# Mutational analysis of a minibinder against a Streptomyces flavin reductase

The surface covered by the binder on its target, a flavin reductase from Streptomyces, combined short strands, the end of a helix and an extended loop. It offered hydrophobic side chains, charged groups and accessible backbone. The binder was an 82-residue minibinder built from strands and helices. All structures and binding effects described here were computed, and none was measured in a laboratory.

Target sequence: MIRTARMRARNRMRMAGADGIKHLTTRTPTGVVTAFDAEARPWGATCVFIASVTHDPPTVLVTLSGASPTAGAALTVGEFALNVLPRGARATTELFASEAPDAFDRIDWTVPRDATGPHLHVDAQAVANCTILGHAFHGEQITFVAEVCRVLLKPTLLCGWLTASGDAA

Starting binder sequence: MEVVEKEVQGKLRIMMIDYDPRDKVKRAGAVLLEPDDPAFEDARRFGRAADAGDVAEARRIYREGRRRFPEVFAKFDPLRFD

In the starting model, the binder's first strand met target G78 and E79, while its second and third strands lay over target F36 to A40 and reached T76, V77 and V111. Binder V25 rested on target W109, and binder K6 and D51 formed salt bridges with target E79 and R113, respectively. Each mutant was made from, and compared with, the best binder so far, called the reference.

## 1. E2F, Q9E, R13K and M15L

With E2F, Q9E, R13K and M15L, the predicted association of the binder with the target deteriorated sharply. In the reference, binder E2 grazed target V111, Q9 hydrogen-bonded to the backbone of target I132, R13 bonded to that of target D37 and A38, and M15 lay against target F36 and A40. The mutant could not be placed reliably, and no single mutation could be blamed. The starting design remained the reference.

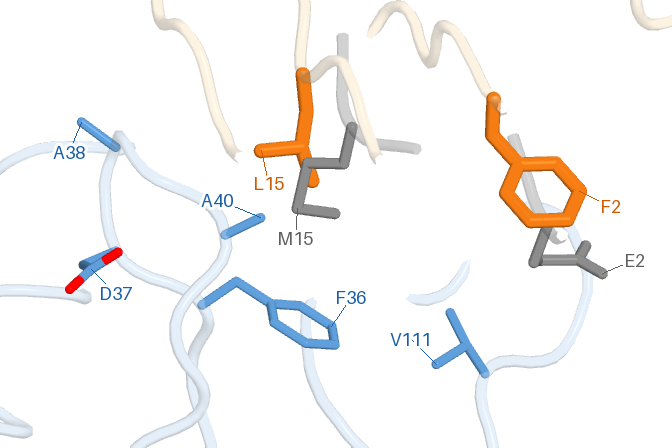
E2F and M15L are overlaid on the reference pose near target F36, A40 and V111, with old side chains in gray, new ones in orange and target residues in blue. Each close-up shows one of several predicted models, with close polar atoms joined by dashes; the text follows the consensus of the predictions, so the two can differ.

## 2. R13I

Under the R13I variant, interaction with the target was predicted to be strongly disfavoured. The arginine, on the second strand, had combined its hydrogen bonds with packing against target A38 and V77. An isoleucine side chain is shorter and cannot donate hydrogen bonds, which may explain why no dependable binding arrangement emerged. R13 was retained.

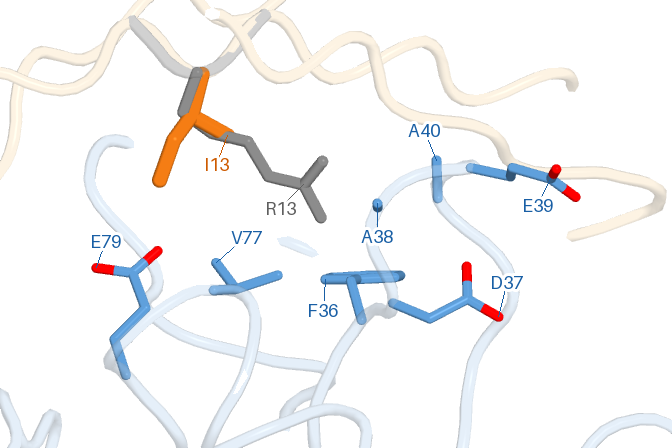
R13I is overlaid on the reference pose beside target D37, A38, V77 and E79.

## 3. Q9N, V25P, A28S and D37N

For Q9N, V25P, A28S and D37N, computed binding to the target was much lower. Binder loop residues Q9 and V25 had contacted target I132 and W109, respectively, whereas binder A28 and D37 had no persistent partners. The shorter asparagine at position 9 might have fallen short of the target backbone, but without a trustworthy pose the cause remained unresolved. The mutant was discarded.

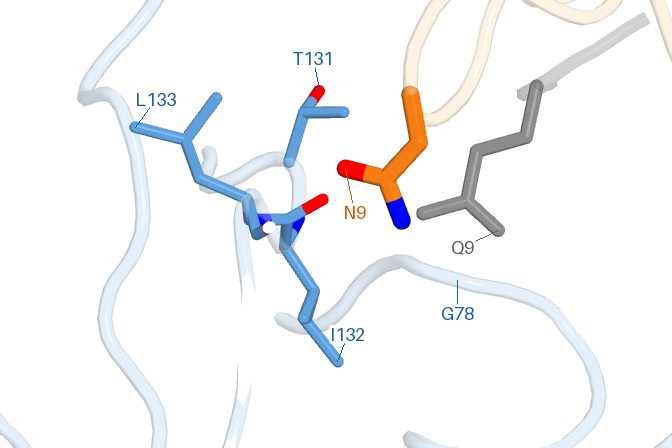
Q9N is overlaid on the reference pose near target G78, T131 and I132.

## 4. E2R

With E2R, the modelled association seemed to deteriorate severely. The glutamate, on the first strand, had only brushed target V111, so its contacts did not explain the loss of a reliable pose. The charge reversal could have been unfavourable near target R113, although this was conjecture. The reference was unchanged.

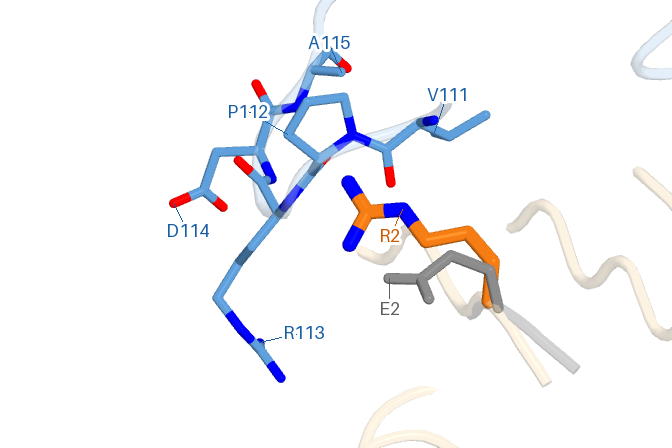
E2R is overlaid on the reference pose alongside target V111, R113 and D114.

## 5. A28T

Under the A28T variant, interaction with the target was predicted to be favoured. The alanine, on the third strand, had made no lasting contact, but the threonine packed against target A40 and hydrogen-bonded to its backbone. Threonine suits strands and carries both a methyl and a hydroxyl group, a plausible match for a small nonpolar residue with accessible backbone.

Elsewhere, binder Y19 gained a hydrogen bond to the backbone of target V111, and binder I17 lost its packing with target F36. This mutant became the reference.

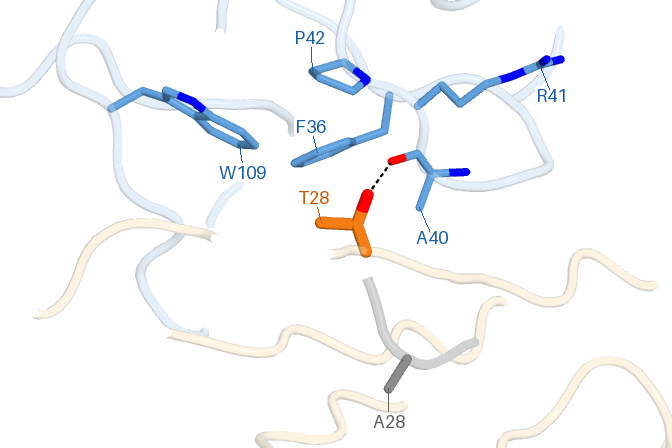
A28T is shown near target F36, A40 and W109, with the earlier binder overlaid on the new pose.

## 6. I17F, K24N and A30M

For I17F, K24N and A30M, predicted binding was lower. Binder position 17 stayed against target V111. In the loop, N24 replaced a salt bridge to target D108 with a hydrogen bond and packing, and also bonded to the backbone of target W109. M30 kept contact with target A40 but exchanged target E39 for A38 and V77.

Binder K6 lost its bond to the backbone of target A115, and L32 lost its packing with target A38. The new contacts apparently did not offset the losses, and none of the mutations was kept.

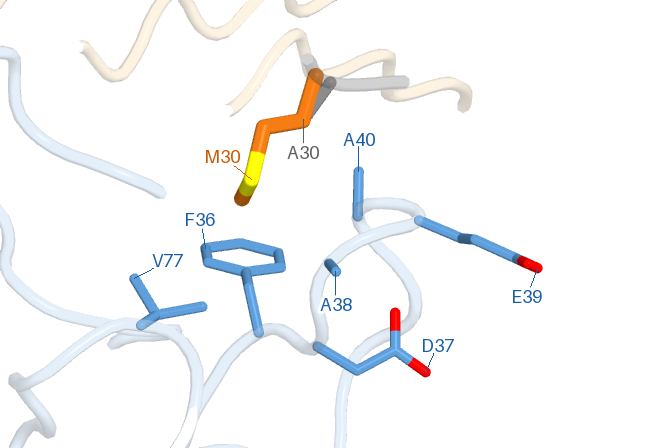
A30M is shown with target A38, E39, A40 and V77.

## 7. G29A

With G29A, the computed association deteriorated markedly. The glycine, on the third strand, had lightly touched target E39 and A40, and the alanine only grazed A40. The larger changes were remote: binder K6 and Q9 lost their hydrogen bonds to the backbone of target A115 and I132, and V8 lost its packing with target E79. The added methyl group may have shifted how this particular binder sat. The mutant was set aside.

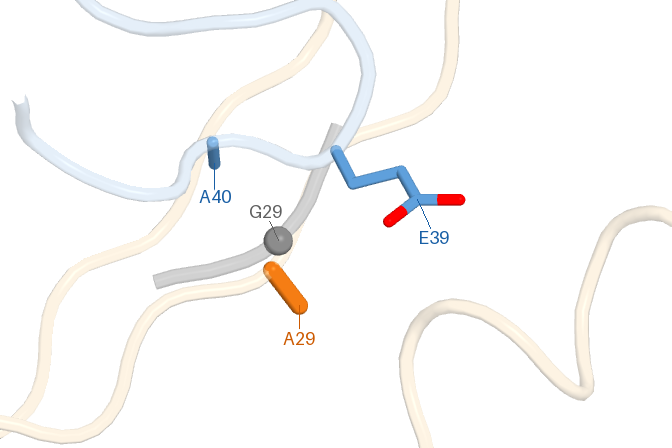
G29A is shown next to target E39 and A40.

## 8. Q9M, I17L and T28I

Under the variant combining Q9M, I17L and T28I, interaction was expected to be heavily disfavoured. Binder M9 lay against target T76 in place of the bond to target I132, and L17 reached target W109 as well as V111. I28 merely skimmed target A40 and W109, without the threonine's hydrogen bond. Among other shifts, binder Y19 lost its bond to target V111.

Removing two polar side chains that had bonded to target backbone was a likely cost, although neither mutation was tested alone. The reference stood.

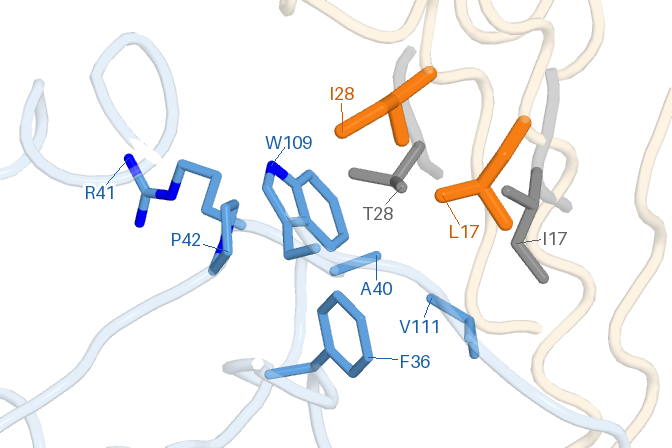
T28I and I17L are shown with target F36, A40, W109 and V111.

## 9. V25P, G29A and D42T

For V25P, G29A and D42T, modelled binding was higher. Binder P25 extended the valine's contact with target W109 to T110, and its ring may have stiffened the loop. A29 remained marginal to the interface, and binder position 42, in the first helix, had no stable contact before or after. Binder K24 traded its salt bridge with target D108 for a bond to the backbone of target F104, while V8 shifted from target G78 to V77.

All three mutations entered the reference, with no way to divide the credit. V25P and G29A had both appeared in rejected mutants, which suggested that their accompanying residues mattered.

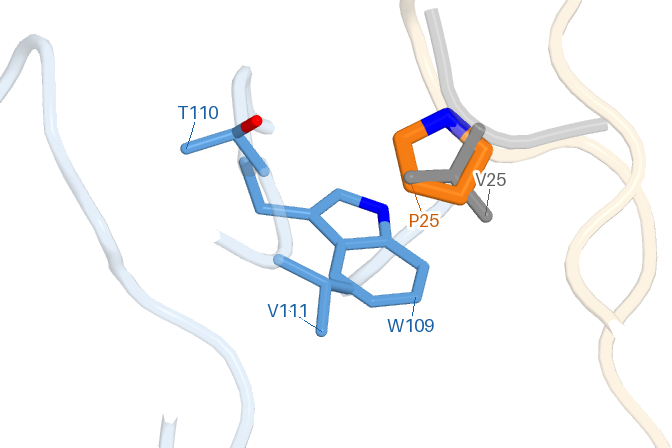
V25P is shown beside target W109, T110 and V111.

## 10. V8I, D23G, E34M and R67A

With V8I, D23G, E34M and R67A, the predicted association seemed to improve. Binder I8 kept the valine's partners, target V77 and E79, and its extra carbon may have filled that space better. G23 gave up a faint contact with target W109, and binder positions 34 and 67 had no regular partners in either design.

Nearby, binder K11 moved its hydrogen bond from the backbone of target T76 to that of V77 and also packed there, while Q9 lost contact with target G78. The source of the gain was not isolated, and all four mutations were carried forward.

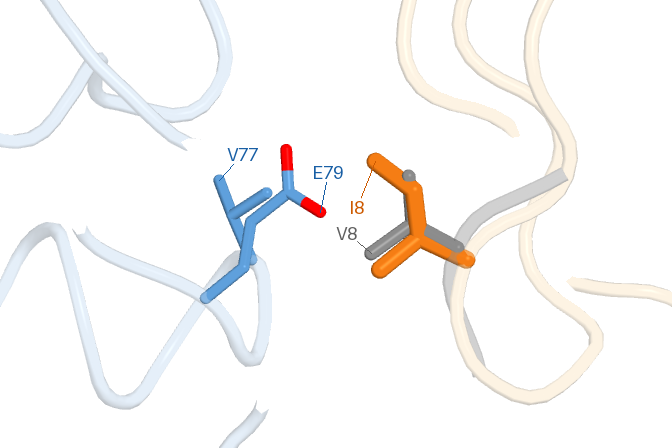
V8I is shown with target V77 and E79.

## 11. Y19A

Under the Y19A variant, interaction was predicted to be greatly disfavoured. In the current reference, this second-strand tyrosine made only glancing contact with target V111, too little to explain why the mutant lacked a credible pose. Its ring may instead have supported the binder's own fold. Y19 was retained.

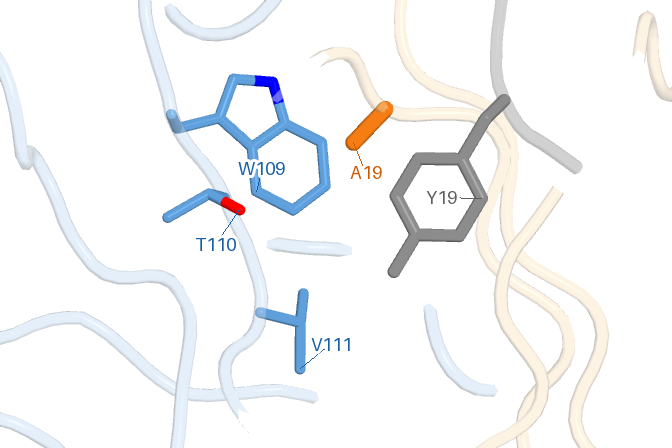
Y19A is shown near target W109, T110 and V111.

## 12. L32E

For L32E, computed binding was far lower. The leucine, on the third strand, had packed against target A38, whereas the glutamate only brushed target A38 and V77. A carboxylate was probably a poor match for these nonpolar side chains. Binder K11 also slipped from target V77 to T76, and Q9 lost its packing with target T131. Although binder R13 regained its bonds to the backbone of target D37 and A38, the mutant did not replace the reference.

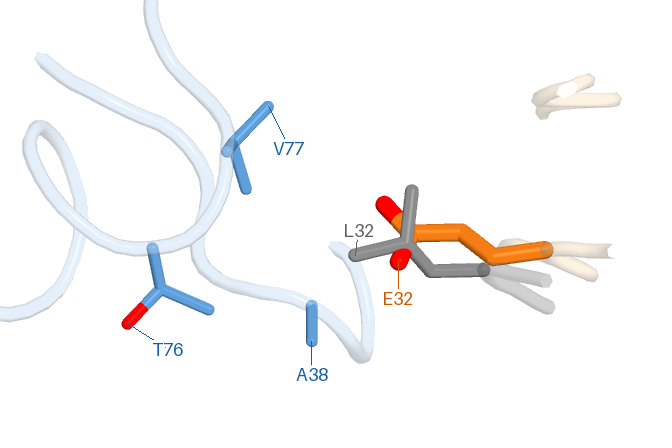
L32E is shown with target A38, T76 and V77.

## 13. A30P

With A30P, the modelled association deteriorated steeply. Binder A30 had nestled against target E39 and A40 and shared a backbone-to-backbone hydrogen bond with E39. Proline lacks an amide hydrogen and tends to distort strands, so it probably disrupted this pairing. No reliable pose was obtained, and the alanine stayed.

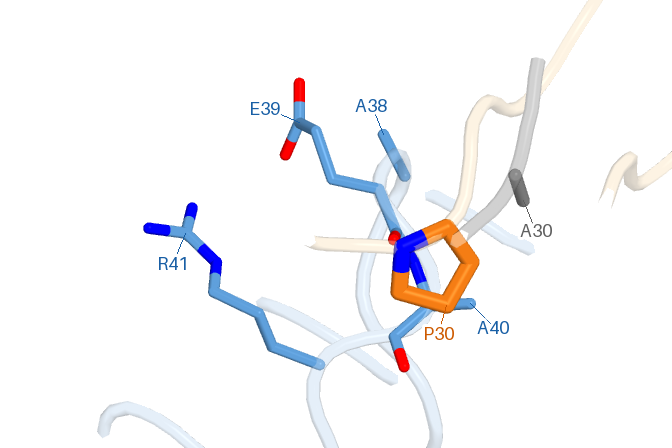
A30P is overlaid on the reference pose beside target A38, E39 and A40.

## 14. R13H, K24F and L32I

Under the variant carrying R13H, K24F and L32I, interaction was expected to be strongly disfavoured. In the reference, binder R13 now formed a salt bridge with target E79, and L32 rested on target A38. Binder K24 lay along target W109 while bonding to the backbone of target F104, D105 and I107.

Phenylalanine cannot supply those bonds, and histidine is shorter than arginine and mostly uncharged. Either change could have contributed, but the mutant could not be positioned with confidence and the three effects were not separated. It was rejected.

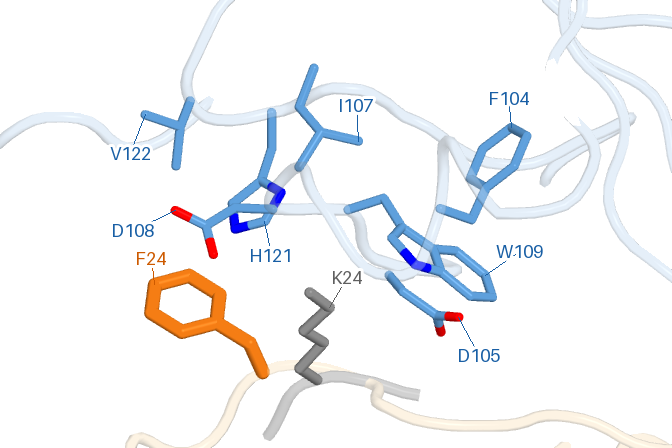
K24F is shown with target F104, D105, I107 and W109.

## 15. K6A, I8V and A30W

For K6A, I8V and A30W, predicted binding was much lower. Binder A6 lost the lysine's salt bridge with target E79 and its bond to target A115, and V8 scarcely reached target E79. W30 spread over target F36, A38, A40 and V77 and bonded to the backbone of A38, but the backbone pairing with target E39 disappeared. Binder Q9 also lost its bond to target I132. The broader aromatic contact apparently did not compensate for the lost polar anchors, and the reference was kept.

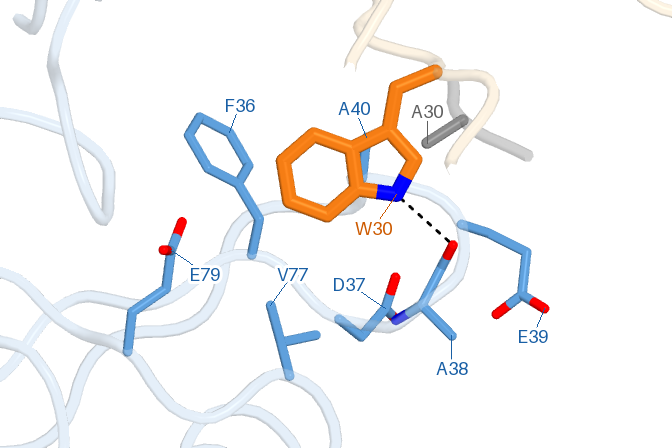
A30W is shown among target F36, A38, E39, A40 and V77.

## 16. I17Y

With I17Y, the computed association deteriorated substantially. The tyrosine, on the second strand, preserved the packing against target V111 and added a hydrogen bond to its backbone. However, binder T28 lost its bond to target A40, and K24 lost its bond to target F104 and its packing with W109. Despite some new contacts elsewhere, the larger ring may have displaced these anchors. The mutation was not adopted.

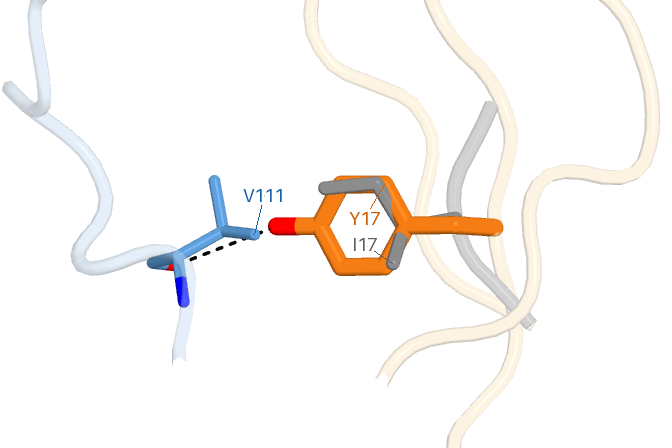
I17Y is shown beside target V111.

## The final design and what the target favoured

Mutant 10 was the best design overall and was predicted to bind far better than the starting binder. It carried V8I, D23G, V25P, A28T, G29A, E34M, D42T and R67A, and its interface was modelled with confidence.

Final binder sequence: MEVVEKEIQGKLRIMMIDYDPRGKPKRTAAVLLMPDDPAFETARRFGRAADAGDVAEARRIYREGRARFPEVFAKFDPLRFD

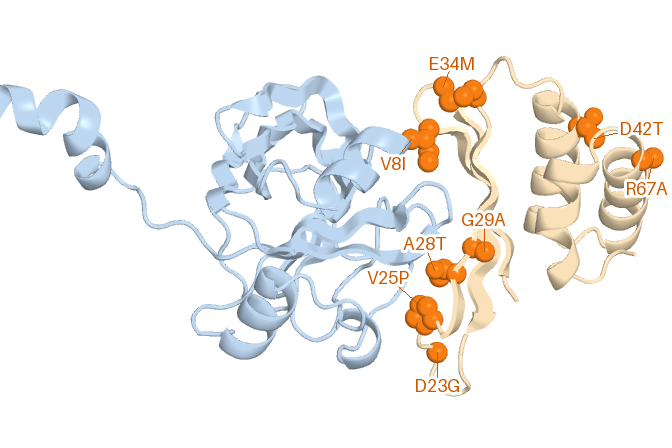
The whole final complex is shown with the target in pale blue, the binder in pale orange and the side chains that differ from the start as orange spheres.

The predictions favoured a binder that hydrogen-bonded to the target's backbone and surrounded those bonds with compact hydrophobic packing. Along target A38 to A40, this meant threonine at binder position 28, the only gain traced to a single mutation, a small residue capable of backbone pairing at 30, and nonpolar leucine at 32. Binder M15 covered target F36 and A40, I17 met target V111, P25 lay on target W109 and T110, and I8 met target V77 and E79.

Long polar side chains completed the favoured interface. Binder K6 and R13 paired with target E79, and binder D51 with target R113. Binder Q9 and K11 bonded to the backbone of target I132 and V77, respectively, and K24 to that of target F104, D105 and I107.

The predictions argued against isoleucine at binder position 13, arginine at 2, tyrosine at 17, proline at 30, glutamate at 32 and removal of the ring at 19. Bulky residues at 30 and replacements of Q9 or K24 also fared poorly, though only ever in combination with other mutations. Overall, the models did not favour larger side chains whose added contacts came with the loss of existing bonds to the target's backbone.